Designing a minibinder against a mycobacterial cyclase

The starting design is a 64-residue minibinder with two helices, the second of which lies against the target, a cyclase from Mycobacteriaceae (possibly a single domain of it). Every structure here, and every gain, loss or lack of change in binding, is estimated by computation rather than measured.

Starting design: RRRRRLRRALRILRILWSMFRREVRRVRRRRRRRGDKEVDEEIERIRDKYLSLAVGVLIQLADE

Target: MIQERIDIAVAARPETVLEVLKDVESVDGWLRPHLPAWPPVTSTMTVLECFDDGSPRLVRTISSTLGITDDSLTEYQWYPDGCRLTLLESRTLRHNVSRFTVIPDEPESRLTADISLDLKIRLPGLLERQLKKTQVGFVRSFQRALAAESARRESHS

Co-folded model of the target and the binder:
């Protein structure tokens, strides 16, 4: 079981950060420059269903890294200050829950990610530590990318 | 079927080990122009790379 919490500052109002979070299919357009050169990761997210207000409800993600391809299904729950993502189906994961919380820090925001993840297999301790290191790095890259996109949208408003 | 996949995974892991050693040797040969800290940091990056590849091989094996 991997459990982590990562908190960053975002130069945008909370409303802007929430809009970027809801714009799930845009991620492919702004994430890549923030990813480390290694390991190579590809990820495509497709919204399959939305709630009545247009926010994503069910999202399919096809991802590839380290020679592994996963096709997963994730259900969103939305709150006034963020969202919770719960894994429904995955080829490689037993459990994955993520909570993103946008906290006002006027005139800007903070973004907190609480991540829990468990693989269907057990790994030796050394390899488990390496996986944790890689996952934390990816989440940090994602949050920096989201912060940059949120700031970009804020400056154009 | 399972035995064949296990043999393949072990072969790939042996190849990864060989590549890791080769890369580390390459870095150490160049160290006379570089500081010890820079060499150690590069070796750590190489180790992280090959450990991550090994994780991928084990995940692939378990998934199959």

The binder's L51, V55 and L58 meet a nonpolar patch made of the target's L123, L126 and L127. Nearby, binder D48 forms a salt bridge with target K133, binder S52 hydrogen-bonds to target Q130, and binder K49 and L53 rest on target W38. Toward the binder's C-terminus, I59 touches target I68, T92 and L119, A62 meets target I121, and D63 pairs with target R91.

Each variant makes one or more swaps in the reference, meaning the best binder design so far, and is compared with it. Swaps lie in the binder's second helix unless stated otherwise.

1. What does L51->Y do? It is predicted to weaken binding. The leucine fits against target L126, L127 and Q130, whereas the tyrosine variant has no reliable modelled position on the target. A bulky ring with a polar tip may be a poor match for this leucine-rich surface.

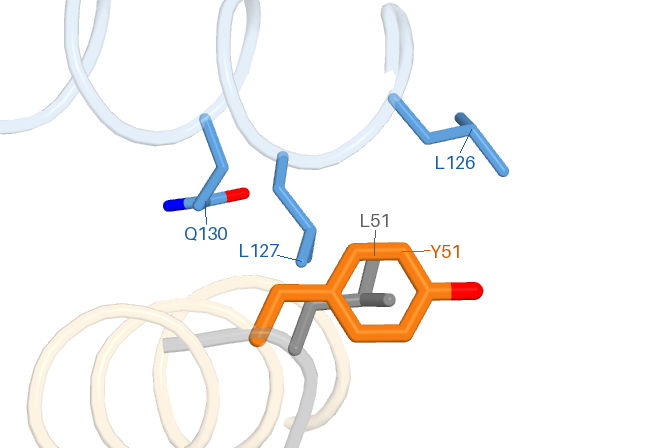
L51->Y beside target L126, L127 and Q130, with the old side chain gray, the new one orange and target residues blue. In every panel, a dashed line is a polar contact in that particular model; a bond that most other predictions lack is treated as absent in the text.

2. How does L58->F/I59->R fare? The pair is predicted to diminish binding. In the reference, L58 touches target L123 and L127, and I59 touches target I68, T92 and L119. The variant cannot be placed with confidence. Putting a charge in the largely nonpolar surroundings of position 59 is a plausible cost, though the phenylalanine could also contribute.

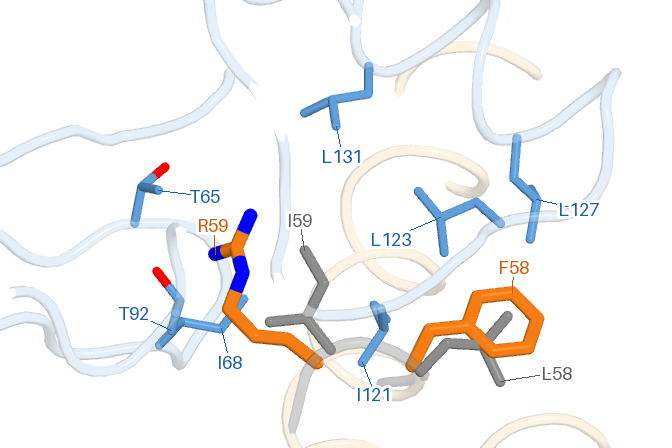
L58->F/I59->R, overlaid on the reference pose, near target I68, T92, L123 and L127.

3. What follows from L51->V/Q60->R/D63->N? Binding is predicted to weaken. Valine shortens the side chain that reaches target L126, L127 and Q130, and asparagine removes the charge that pairs with target R91. Binder Q60 only grazes target G67 and I68. The new contacts are uncertain, and no single swap can be blamed.

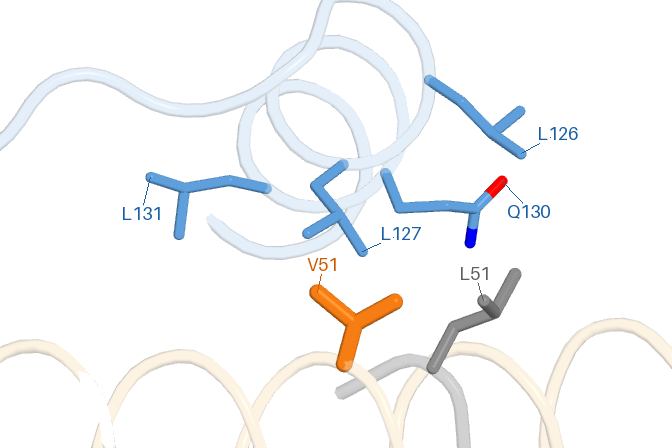
L51->V with target L126, L127, Q130 and L131.

4. How does E44->F/V55->M compare with the reference? It is predicted to diminish binding. Binder E44 lies just within reach of target K133, and V55 sits on target L127. The variant lacks a dependable pose, so losing an acid near the lysine and introducing a long, flexible methionine are only possible causes.

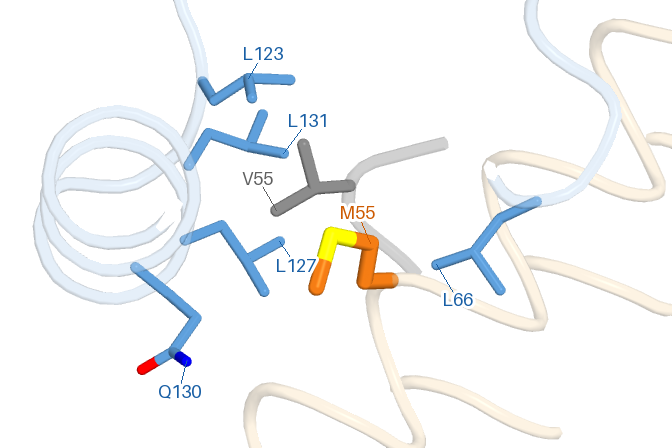
V55->M among target L66, L123, L127, Q130 and L131.

5. What is the effect of L51->I/S52->V/V55->A? Together these swaps are predicted to weaken binding. Isoleucine reshapes the side chain facing target L126 and L127, valine lacks the hydroxyl that bonds to target Q130, and alanine offers target L127 less surface. Any of these could matter, and how the variant sits is unresolved.

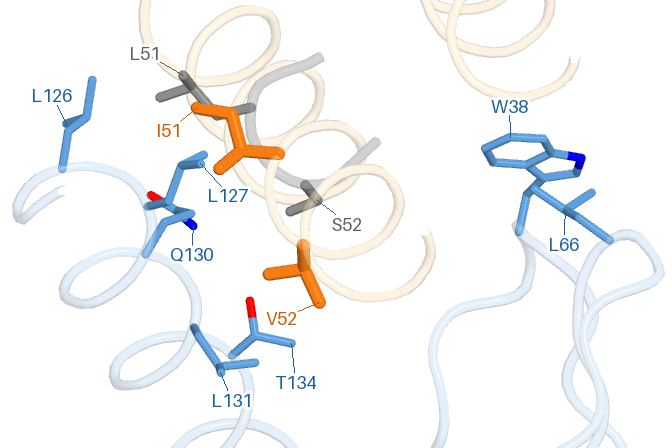
L51->I/S52->V near target W38, L66, L126, L127 and Q130.

6. What happens with V55->Q? This swap is predicted to diminish binding. Valine makes a nonpolar contact with target L127, while no trustworthy arrangement emerges with glutamine. A likely reason is that an amide is costly to take out of water and set against a leucine side chain, which cannot hydrogen-bond to it.

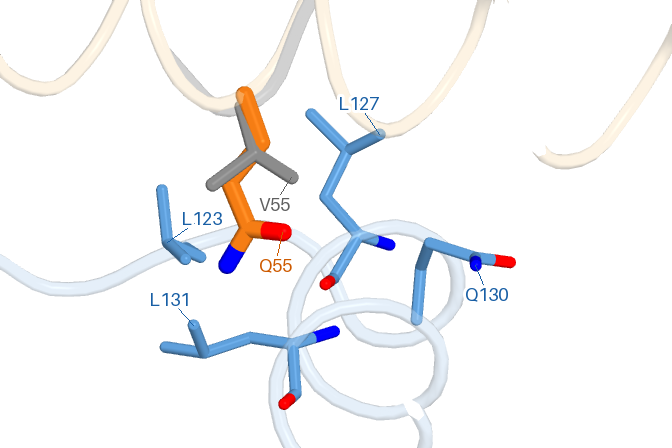
V55->Q, overlaid on the reference pose, with target L123, L127, Q130 and L131.

7. What does V55->I do? It is predicted to strengthen binding, and the variant becomes the reference. Where valine rests on target L127 alone, isoleucine also reaches target L123, Q130 and L131. It keeps valine's branched, nonpolar character and adds a carbon, which appears to fill the space better. The gain comes even though binder S52 loses its hydrogen bond to target Q130 and binder I59 loses touch with target L119.

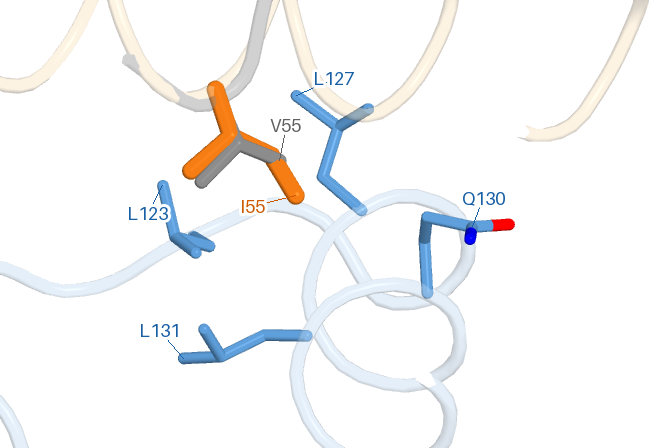
V55->I with target L123, L127, Q130 and L131.

8. How does L58->K/A62->V fare? Predicted binding stays about the same, so the reference stands. In this reference, L58 only brushes target I121, L123 and L127. Lysine lies against target L123, presumably through its hydrocarbon stem, and valine at 62 meets target I121 as alanine does. Little packing seems to be gained or lost.

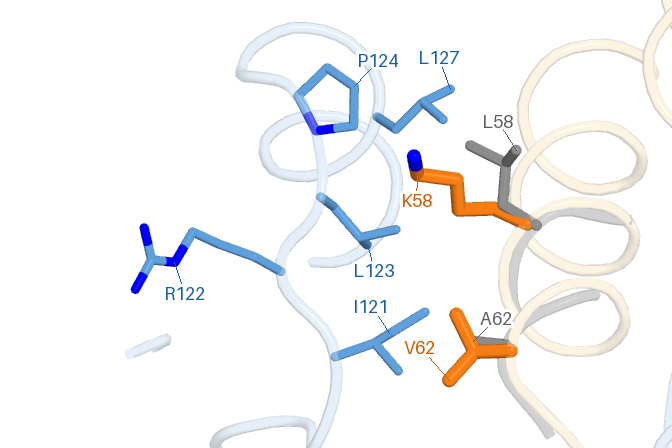
L58->K/A62->V beside target I121, L123, P124 and L127.

9. What comes of F20->Y/D63->Q? The pair is predicted to boost binding, and both swaps carry forward. Position 20, in the binder's first helix, has no lasting target contact with either ring. At 63, packing and a salt bridge with target R91 give way to a hydrogen bond with the same arginine. These contacts do not readily explain the gain, which could come from either swap.

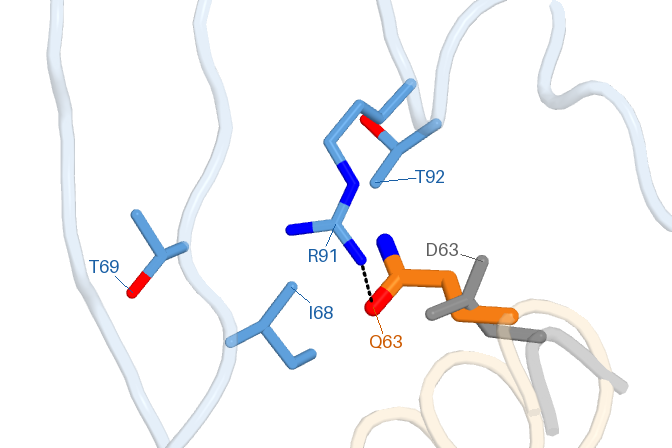
D63->Q near target I68, T69, R91 and T92.

10. What is the effect of S52->F/G56->V/L58->Y? Binding is predicted to strengthen, making this variant the reference. Binder S52 and G56 hardly reach the target. In their place, F52 spreads across target W38, P39, T65, L66 and T134, and V56 settles on target L66 and I68. Tyrosine at 58 keeps the contact with target L123 and adds P124 and L127. Broader nonpolar packing probably explains the result, though each swap's share is unknown.

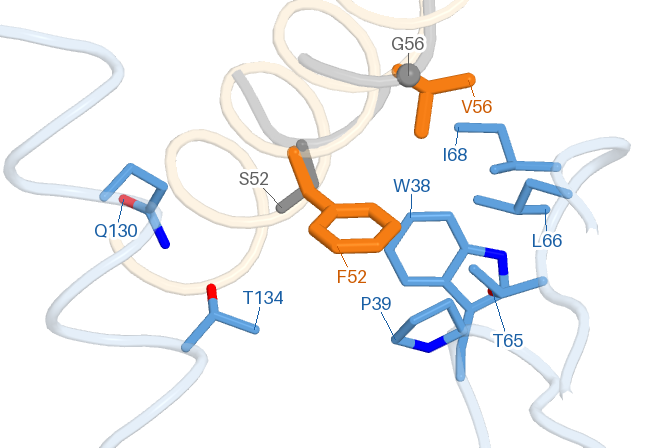
S52->F/G56->V among target W38, P39, T65, L66, I68 and T134.

11. How does F52->L/V56->Y compare? It is predicted to weaken binding. Leucine at 52 holds on to target W38 and P39 but gives up T65, L66 and T134. Tyrosine at 56 retains target L66 and I68 and picks up T65. The larger residue at 56 may fail to make up for the missing ring at 52, or may itself fit less well.

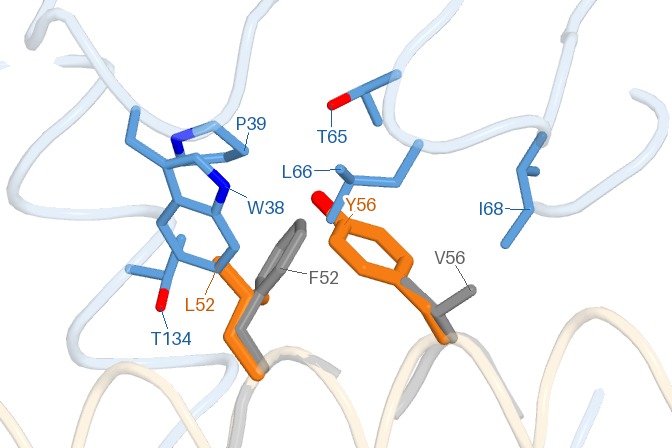
F52->L/V56->Y among target W38, P39, T65, L66, I68 and T134.

12. What happens with R47->S/D48->E? These swaps are predicted to diminish binding. Serine removes a positive charge close to target K133, which ought to ease repulsion, and makes no steady contact itself. Glutamate keeps the salt bridge to target K133 and the contact with Q130, but loses aspartate's close packing against the lysine. The longer acid may fit less snugly, or serine may destabilize the helix.

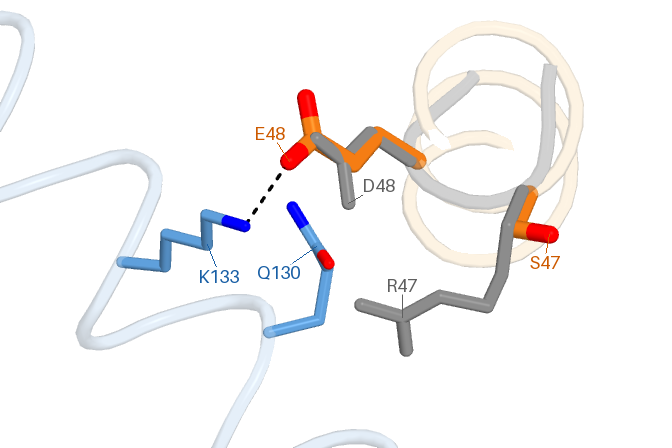
R47->S/D48->E beside target Q130 and K133.

13. What follows from L53->Y/I59->T? The pair is predicted to weaken binding greatly. In the reference, L53 leans on target W38 and I59 sits against target I68 and I121, while the variant finds no convincing placement. Threonine is smaller and more polar than isoleucine and plausibly suits those partners poorly, but the tyrosine may share the responsibility.

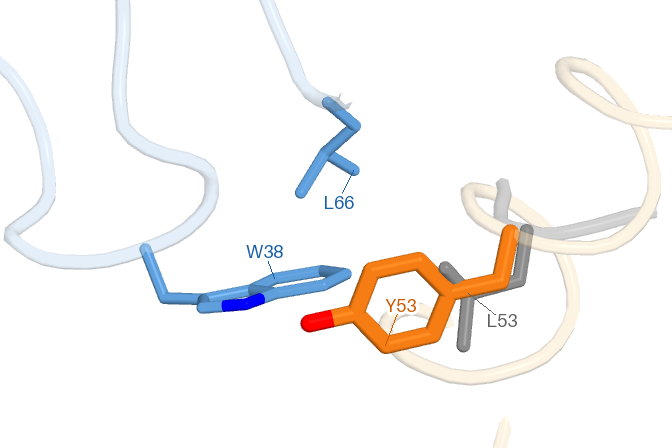
L53->Y, overlaid on the reference pose, with target W38 and L66.

14. How does L53->F/Y58->D/A62->L fare? Binding is predicted to diminish sharply. Binder L53 contacts target W38, Y58 covers target L123, P124 and L127, and A62 meets target I121. Their replacements cannot be reliably positioned. Aspartate would bring a short, charged side chain to a nonpolar patch, and the larger residues at 53 and 62 might crowd their partners, but these effects cannot be separated.

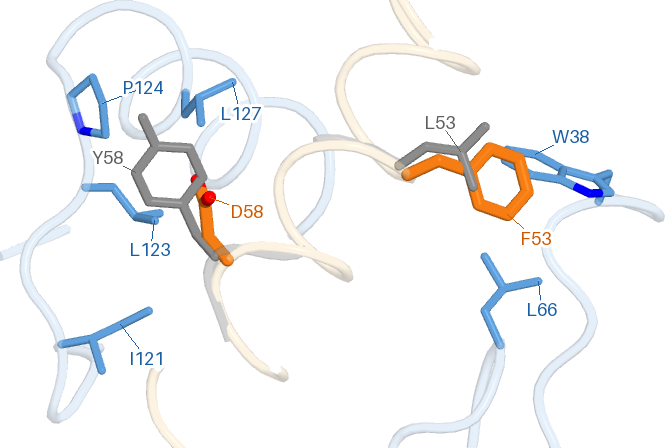
L53->F/Y58->D, overlaid on the reference pose, near target W38, L123, P124 and L127.

15. What does E44->Q/D48->E/Q63->R do? It is predicted to weaken binding by a wide margin. In the reference, E44 and D48 both form salt bridges with target K133, and Q63 skims target R91 and T92. The variant neutralizes one acid, lengthens the other and puts a positive charge near the target arginine. Poorer charge matching is a reasonable inference, although the new pose is too uncertain to confirm it.

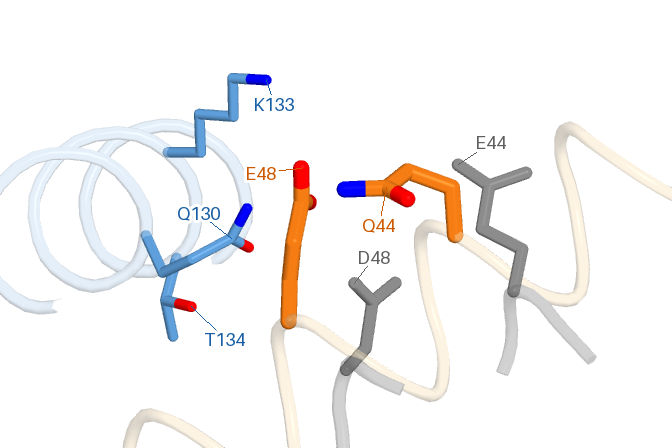
E44->Q/D48->E with target Q130, K133 and T134.

16. What is the effect of K37->R? It is predicted to leave binding essentially unchanged, and is not kept. Neither side chain makes steady contact with the target, and the charge is the same. Elsewhere, binder F52 parts from target W38, which suggests that this particular contact is dispensable.

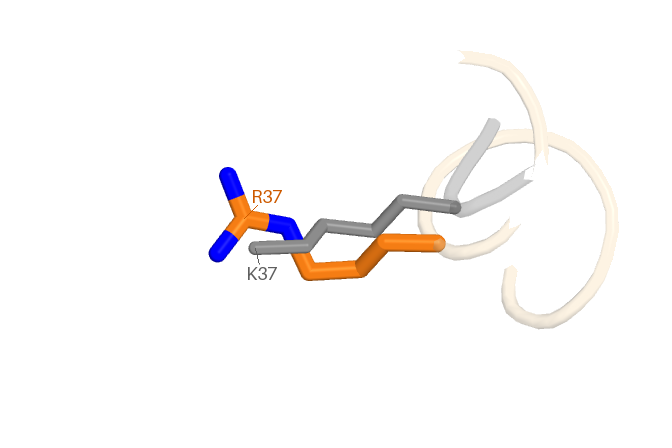
K37->R on the binder, with no target residue close enough to be drawn.

17. What comes of I12->R/R32->G? The pair is predicted to boost binding and gives a new reference. Position 12 is in the binder's first helix and 32 is in its loop, and neither engages the target before or after. At the interface, binder Q63 now lies against target R91, binder R47 is no longer close to the like charge of target K133, and binder F52 loses target W38. An indirect adjustment of the fit is possible, but no direct contact explains the gain.

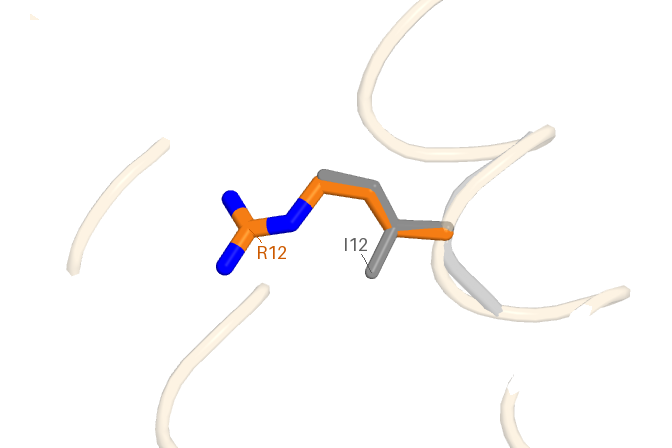
I12->R on the binder, with no target residue close enough to be drawn.

18. How does L6->V/L53->K/Q60->K compare? Predicted binding holds about level, and the reference stays. Position 6, in the binder's first helix, has no steady target contact either way. Lysine at 53 rests on target W38 as leucine does. Lysine at 60 keeps glutamine's contact with target I68, adds target G67 and hydrogen-bonds to the backbone of target L66. Binder Q63 loses its packing against target R91, so gains and losses may cancel.

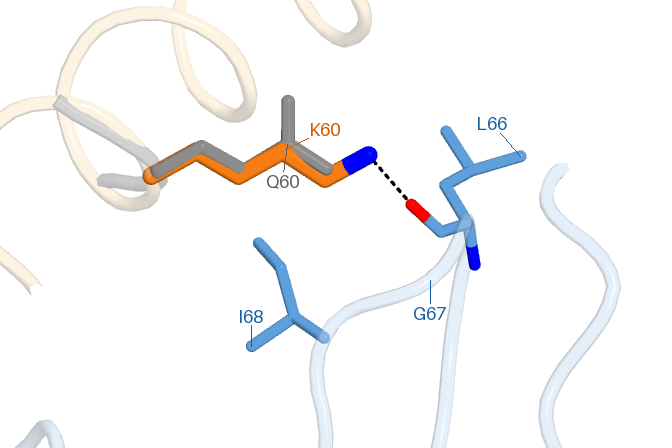
Q60->K beside target L66, G67 and I68.

The best design overall is variant 17, which carries I12->R/F20->Y/R32->G/S52->F/V55->I/G56->V/L58->Y/D63->Q. It is predicted to bind far more strongly than the starting design, and its interface is modelled with confidence.

Final design: RRRRRLRRALRRLRILWSMYRREVRRVRRRRGRRGDKEVDEEIERIRDKYLFLAIVVYIQLAQE

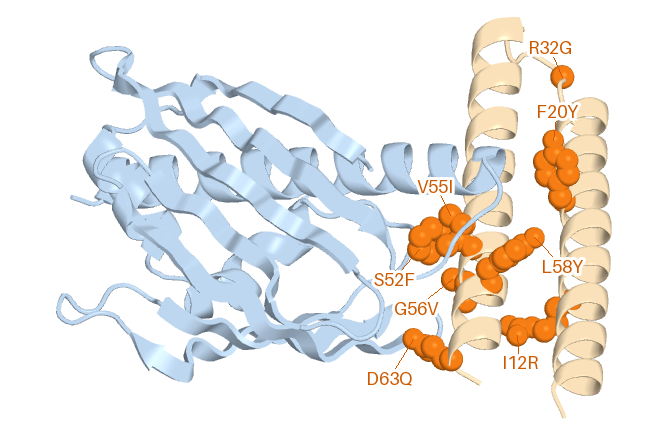
The whole final complex, with the target pale blue, the binder pale orange and side chains that differ from the start as orange spheres.

For this target, the predictions favor a helix with a broad nonpolar face and polar ends. At the center, they favor the binder's L51 and I55 against the target helix around L127 and Q130, and I59 against target I68 and I121. Binder F52, V56 and Y58 are favored as a group: a ring against target P39, L66 and T134, a compact branched side chain on target L66 and I68, and another ring over target L123, P124 and L127.

Around that center, the favored design keeps the acids E44 and D48 by target K133, a small residue at 62 by target I121, and a neutral glutamine at 63 by target R91. Target W38 is met by binder K49 and by position 53, where either leucine or lysine appears acceptable.

The predictions argue most directly against tyrosine at 51 and glutamine at 55, each tried alone. With less certainty, because the swaps come in combinations, they disfavor valine or isoleucine at 51, methionine or alanine at 55, polar or charged residues at 59, aromatic rings at 53, aspartate at 58, glutamate at 48 and arginine at 63.